Q: The surface in question combines helices near the C-terminus, neighbouring strands and the N-terminal tail of ribosomal silencing factor RsfS, from a Chloroflexota bacterium. A nanobody covers it.

The target sequence is: MERPRRVKSPRKLPRKAEPQGILDFAHLAIDAVESKKGSAIVLLDVRNLSMFTDYFLICSGESERQIKAIAGGVQEALDTGGLRRLGHEGSAESGWVLLDYGDLMVHIFAPEQRDYYDLEELWKEAPRVVTIQ

The starting nanobody is: QVKLEESGGGLVQAGGSLRLSCAASGSINSGFVMGWFRQAPGKEREFVADINLRKDTTYYADSVKGRFTIYRDNYKNTVYLQMNSLKPEDTAVYYCNAGDLGSFINYWGQGTQVTVSS

How should I read the results?

A: Every structure and binding effect here is computed, and however believable, none is measured. Each design is compared with the template, the best nanobody so far. Numbering runs sequentially along each chain, not by an antibody scheme.

Q: The binder's G31, in CDR1, only grazes target L122. What does G31L do?

A: It is predicted to bind far worse, and no reliable pose emerges. The loop may need glycine's small size or backbone freedom.

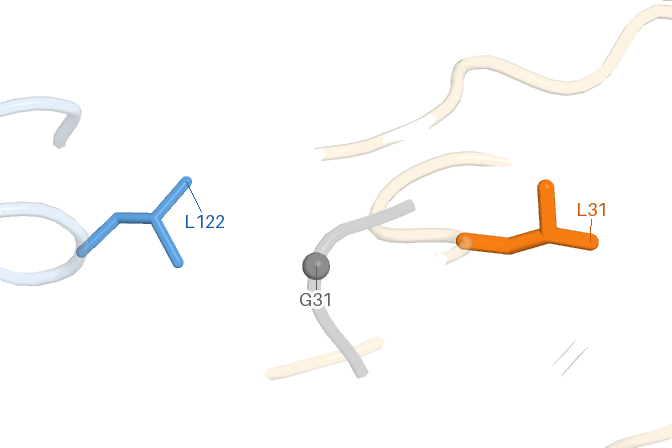
G31L laid onto the template's pose near target L122, with the old side chain gray, the new one orange and target residues blue. The close-ups each come from a single predicted structure, whose polar contacts are dashed; the text follows the consensus of the predictions, so the two can differ.

Q: What about G31P, at that same glycine?

A: This too is expected to be a much weaker binder, with its placement uncertain. Proline restricts the backbone, which may not suit this loop.

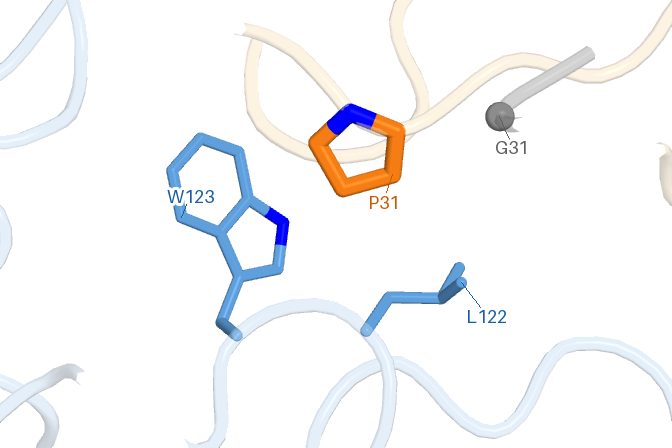
G31P with target L122 and W123.

Q: In CDR3, L101 rests against target W96, Y117 and L119. How does L101S fare?

A: It underperforms badly in silico and yields no trustworthy complex. Serine is probably too small and polar to fill that hydrophobic patch.

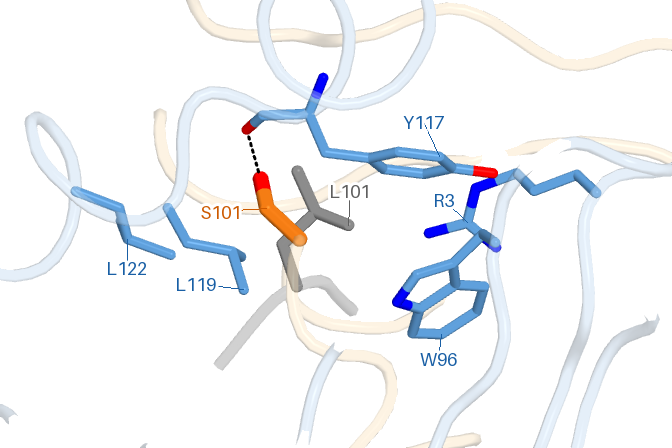
L101S with target R3, W96, Y117, L119 and L122.

Q: D50, in CDR2, forms a salt bridge with target R3, and both hydrogen-bonds to and packs against target Y116. What happens with D50W?

A: The mutation is expected to hurt greatly, leaving no dependable pose. Tryptophan cannot pair with arginine's charge, the likely problem.

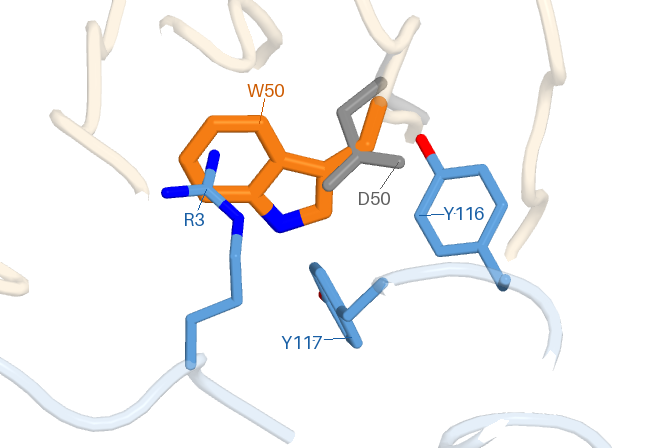
D50W laid onto the template's pose, with target R3, Y116 and Y117.

Q: CDR3's G102 just brushes target S50, F52, L122 and W123. And G102Y?

A: It is predicted to bind better and becomes the template. The tyrosine lies against target L122 and W123, plausibly covering hydrophobic surface that glycine leaves open. Elsewhere, binder I51 gains a backbone hydrogen bond to target Y116, while binder W108 leaves target R5.

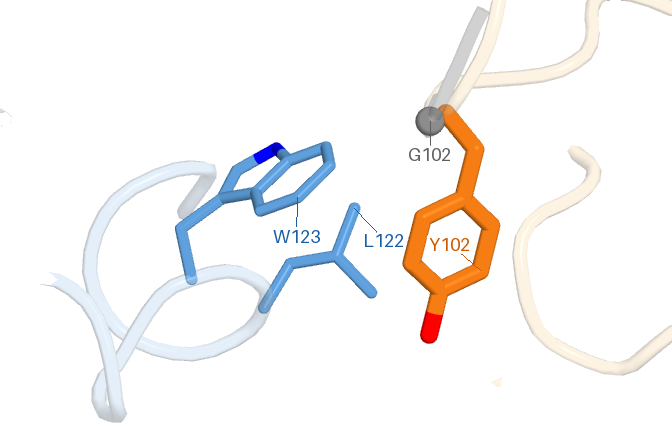
G102Y with target L122 and W123.

Q: Y59, in CDR2, contacts target E112, Q113 and Y116, with a hydrogen bond to Q113. What comes of Y59Q?

A: The result is a better predicted binder, so Q59 stays. Glutamine keeps the contact with target Y116, gives up E112 and Q113, and hydrogen-bonds to Y117. That new bond may be worth more than the ring's wider reach.

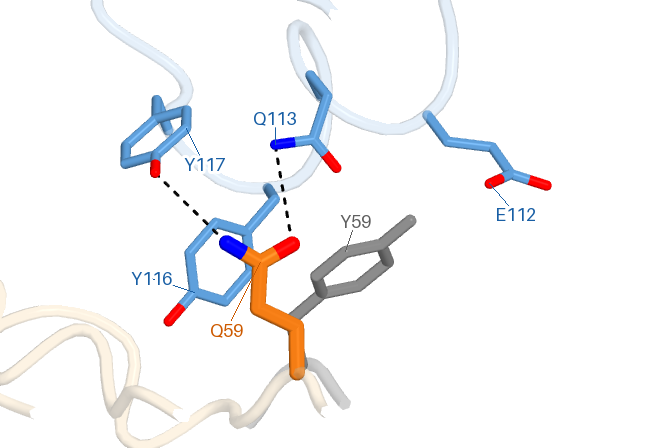
Y59Q with target E112, Q113, Y116 and Y117.

Q: G99, in CDR3, has no lasting contact with the target. What is the effect of G99L?

A: It is expected to help and is carried forward. Leucine reaches target W96, probably extending the hydrophobic contact that binder L101 makes there.

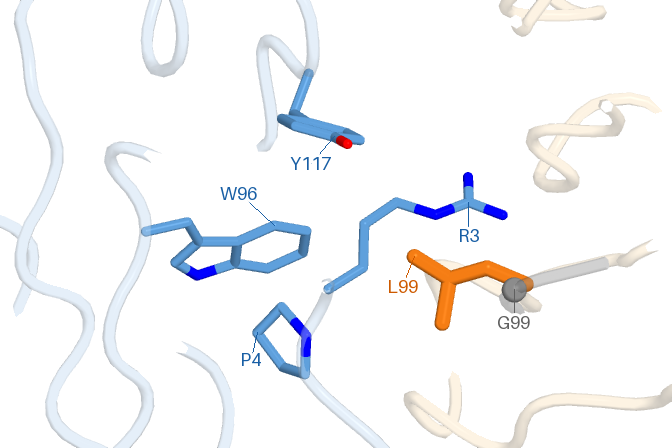
G99L with target R3, P4, W96 and Y117.

Q: Next is S30D/N52Y/N106D. In the template, S30 of CDR1 and N106 of CDR3 have no persistent contacts, while N52 of CDR2 packs against and hydrogen-bonds to target Y116.

A: The combination outperforms the template in silico, and all three are kept. Binder Y52 retains a backbone hydrogen bond and lies against target Y116 and Y117, binder D106 meets target R5, and D30 stays free. Binder R54 gains a salt bridge to target E121, though it nears the like-charged K124. The backbone bond from binder I51 to target Y116 gives way to one from binder T57, and some contacts with target D118 go. No single mutation can be credited.

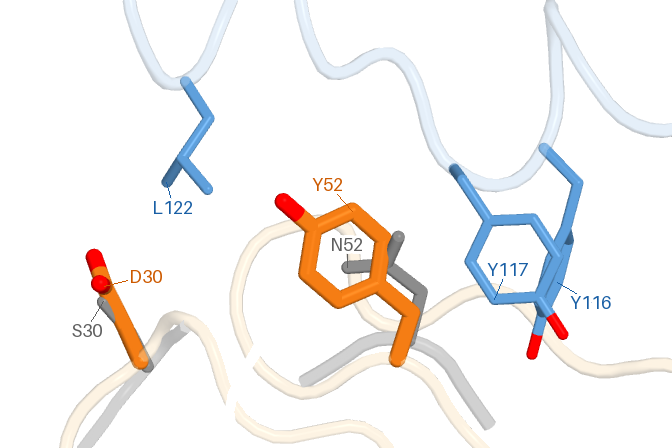
N52Y and S30D with target Y116, Y117 and L122.

Q: With binder Y52 now against target Y116 and Y117, what does Y52R do?

A: It is a poorer predicted binder. Arginine still touches both tyrosines and bonds to the backbone of Y117, but the backbone bond to Y116 disappears, as does binder T57's packing there. A ring may fit this aromatic pair more snugly.

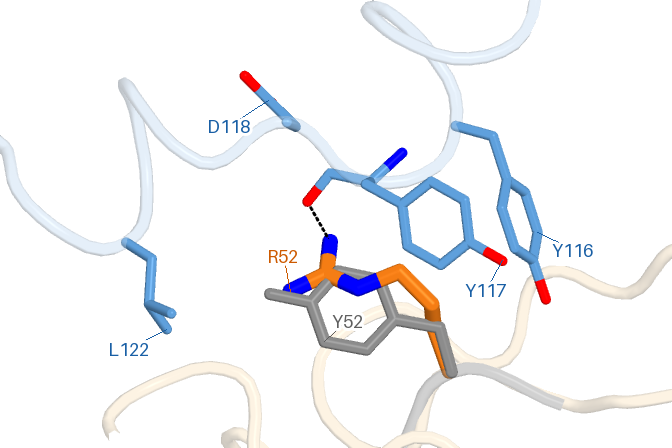
Y52R with target Y116, Y117, D118 and L122.

Q: Binder G31 still only skims target L122. How does G31P behave on this template?

A: It is predicted to bind worse. Proline packs against target L122, but binder R54 loses its salt bridge to target E121. Replacing glycine may shift the neighbouring CDR2.

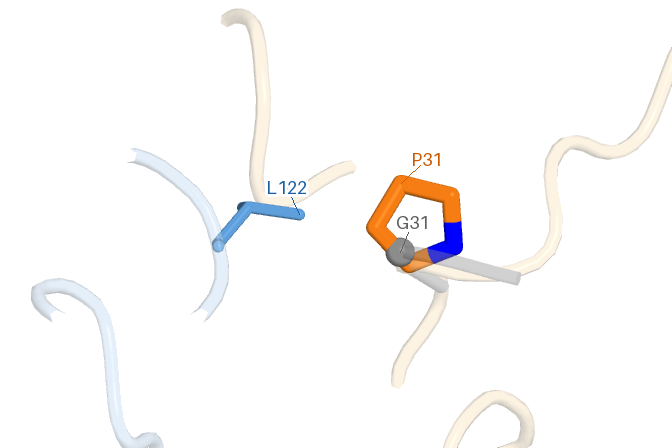
G31P with target L122.

Q: S103, in CDR3, leans on target F52. What about S103A?

A: It is expected to bind about equally well, so serine remains. Alanine makes the same contact, suggesting the hydroxyl adds little.

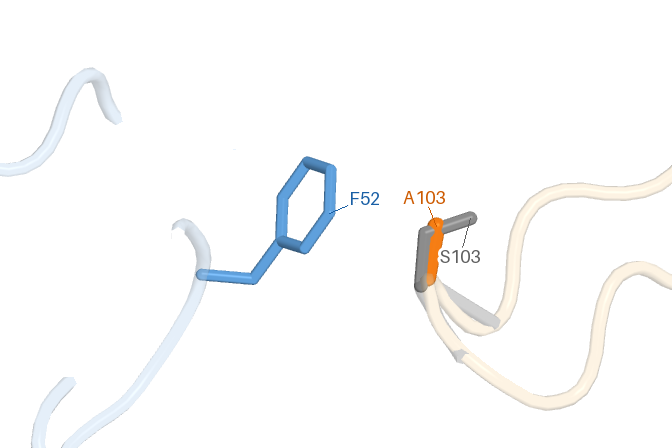
S103A with target F52.

Q: Binder R54 pairs with target E121, touches L122 and sits near the positive K124. How does R54E turn out?

A: A weaker binder is expected. Glutamate holds no steady contact, and binder T57 stops packing against target Y116. Repulsion from target E121 probably outweighs any attraction to K124.

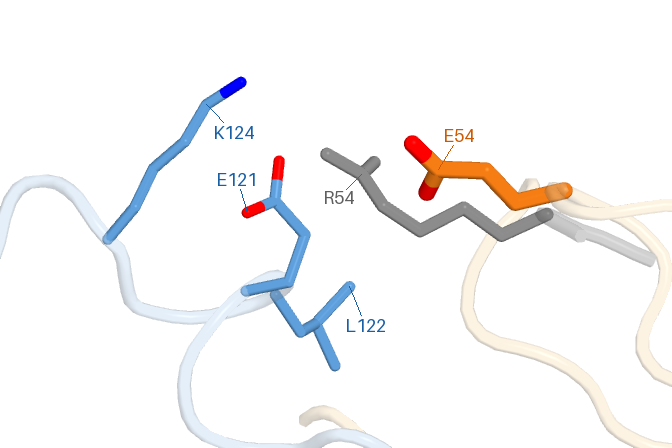
R54E with target E121, L122 and K124.

Q: Binder D50 still links target R3 and Y116. And D50V?

A: It is predicted to bind much worse, with no convincing pose. Since a compact hydrophobic residue fares as poorly as a bulky one, the loss of the carboxylate is the likelier cause.

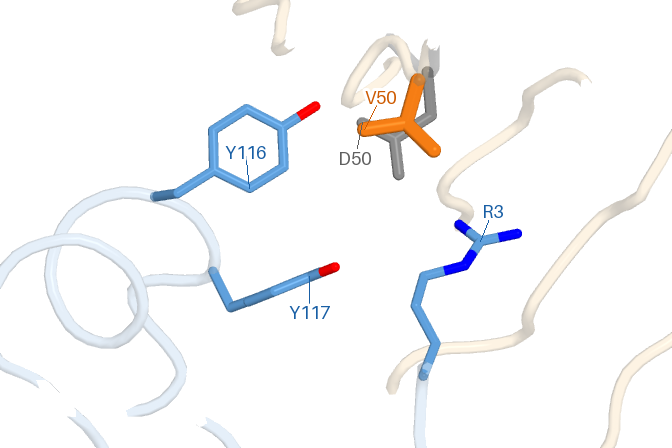
D50V laid onto the template's pose, with target R3, Y116 and Y117.

Q: What does G31N make of the binder glycine's faint contact with target L122?

A: It underperforms in silico. Asparagine packs against target L122, while binder R54 loses its contacts with target E121 and L122. As with proline, a side chain here seems to displace a more useful neighbour.

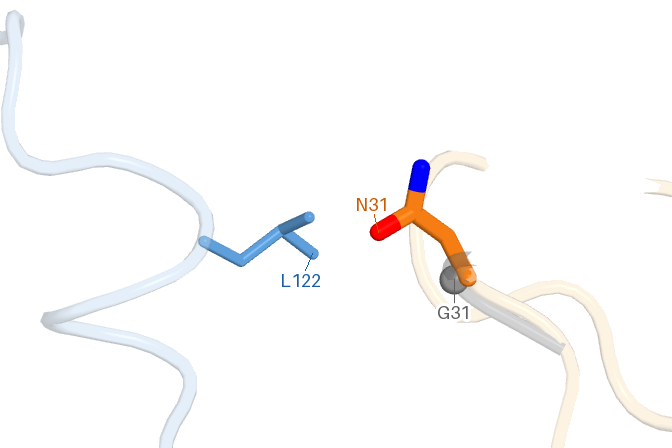
G31N with target L122.

Q: V33, in CDR1, packs against target Y117 and makes a backbone hydrogen bond to target R3. What follows from V33E?

A: It is expected to hurt severely. Glutamate touches and hydrogen-bonds to target Y117, but the bond to R3 goes, and binder D50 loses its hold on target Y116. New contacts from binder Y52 and R54 do not compensate. A second acid so near D50 may disrupt its network.

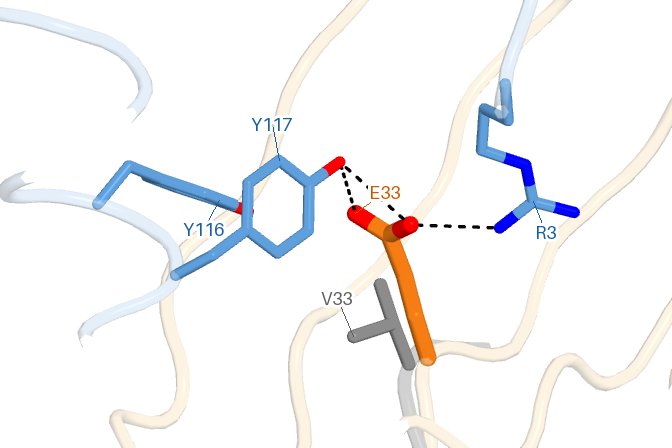
V33E with target R3, Y116 and Y117.

Q: Consider K55R/T57W/F104T. In CDR2, K55 bonds to the backbone of target D115 and pairs with D118, and T57 holds target Y116. In CDR3, F104 nestles among target F56, W96, M105, H107 and L119, with a backbone bond to R6.

A: This is a far poorer predicted binder. Binder R55 keeps the salt bridge but not the bond to target D115, W57 keeps threonine's contacts, and R54 leaves target L122. Binder T104 keeps the backbone bond but otherwise touches only target L98. The emptied pocket is the leading suspect, though the mutations are not separated.

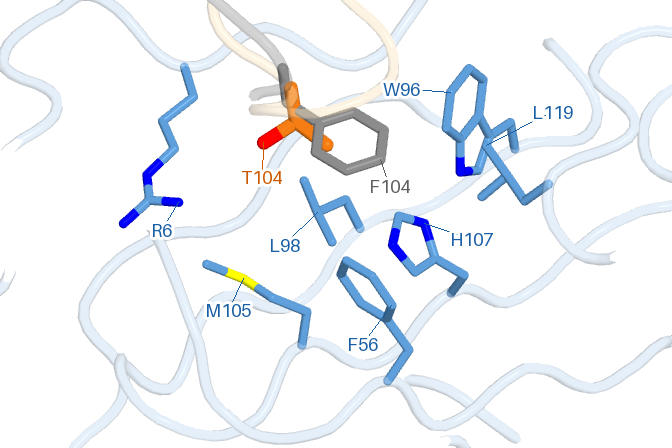
F104T with target R6, F56, W96, L98, M105, H107 and L119.

Q: Binder Y102 covers target L122 and W123. What happens with Y102R?

A: Predicted binding is essentially unchanged, and the template keeps tyrosine. Arginine packs against the same pair, so reach may matter more than an aromatic ring.

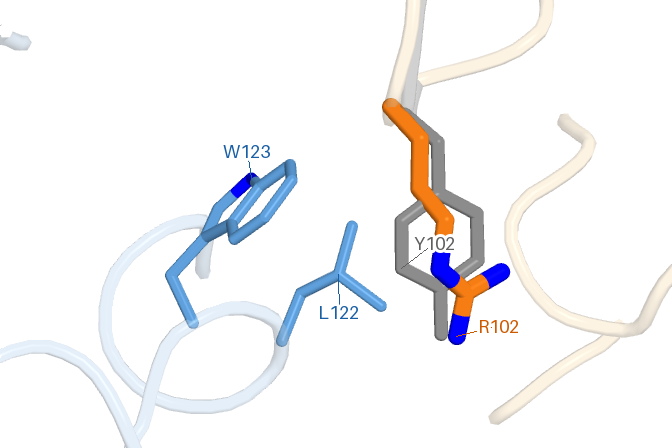
Y102R with target L122 and W123.

Q: What about F104K alone, replacing the binder ring that sits among target F56, W96, M105, H107 and L119?

A: It is expected to be a far weaker binder. Lysine preserves the backbone bond to target R6 but packs only against R6 and W96. Like threonine, it leaves most of the pocket uncontacted, so the ring itself probably matters.

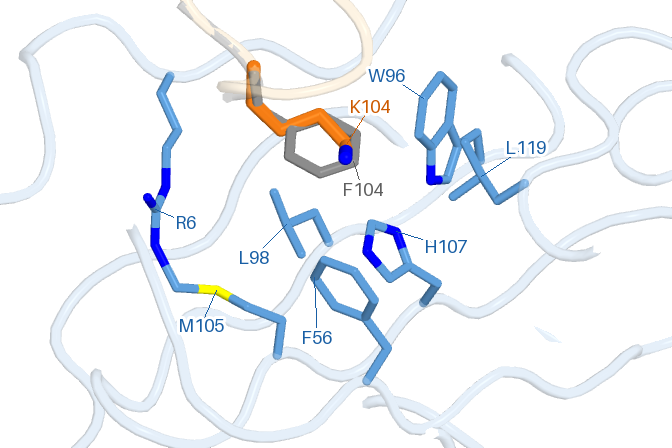
F104K with target R6, F56, W96, L98, M105, H107 and L119.

Q: Which design is best overall?

A: The one carrying S30D/N52Y/Y59Q/G99L/G102Y/N106D. It is predicted to bind far better than the starting nanobody, with a confidently modelled interface.

Its sequence is: QVKLEESGGGLVQAGGSLRLSCAASGSINDGFVMGWFRQAPGKEREFVADIYLRKDTTQYADSVKGRFTIYRDNYKNTVYLQMNSLKPEDTAVYYCNALDLYSFIDYWGQGTQVTVSS

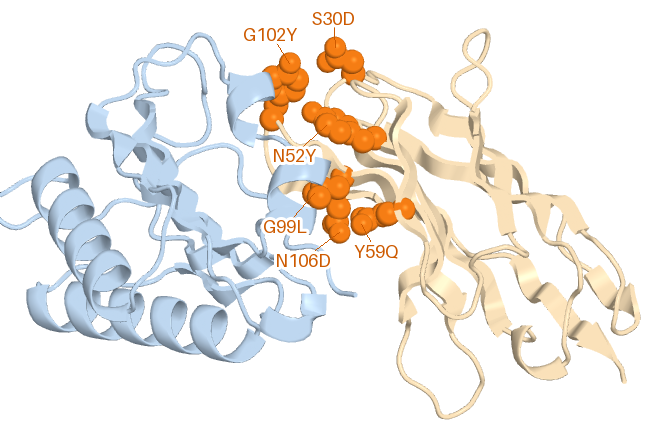
The final complex, with the target pale blue, the binder pale orange and side chains that differ from the start as orange spheres.

Q: What does this target want from a binder?

A: The predictions favor a hydrophobic CDR3: phenylalanine at 104 in the pocket by target F56 and M105, leucines at 99 and 101 against target W96, and a long side chain at 102, tyrosine or arginine, over target L122 and W123. Binder position 103 accepts serine or alanine.

In CDR2, they favor aspartate at 50 for target R3 and Y116, arginine at 54 for target E121, and tyrosine at 52 and glutamine at 59 along target Y116 and Y117.

They disfavor replacing the binder's G31, putting an acid at 33 or 54, swapping D50 for a hydrophobic residue, and making 101 or 104 polar. An added contact is a poor trade when it costs a neighbour its grip.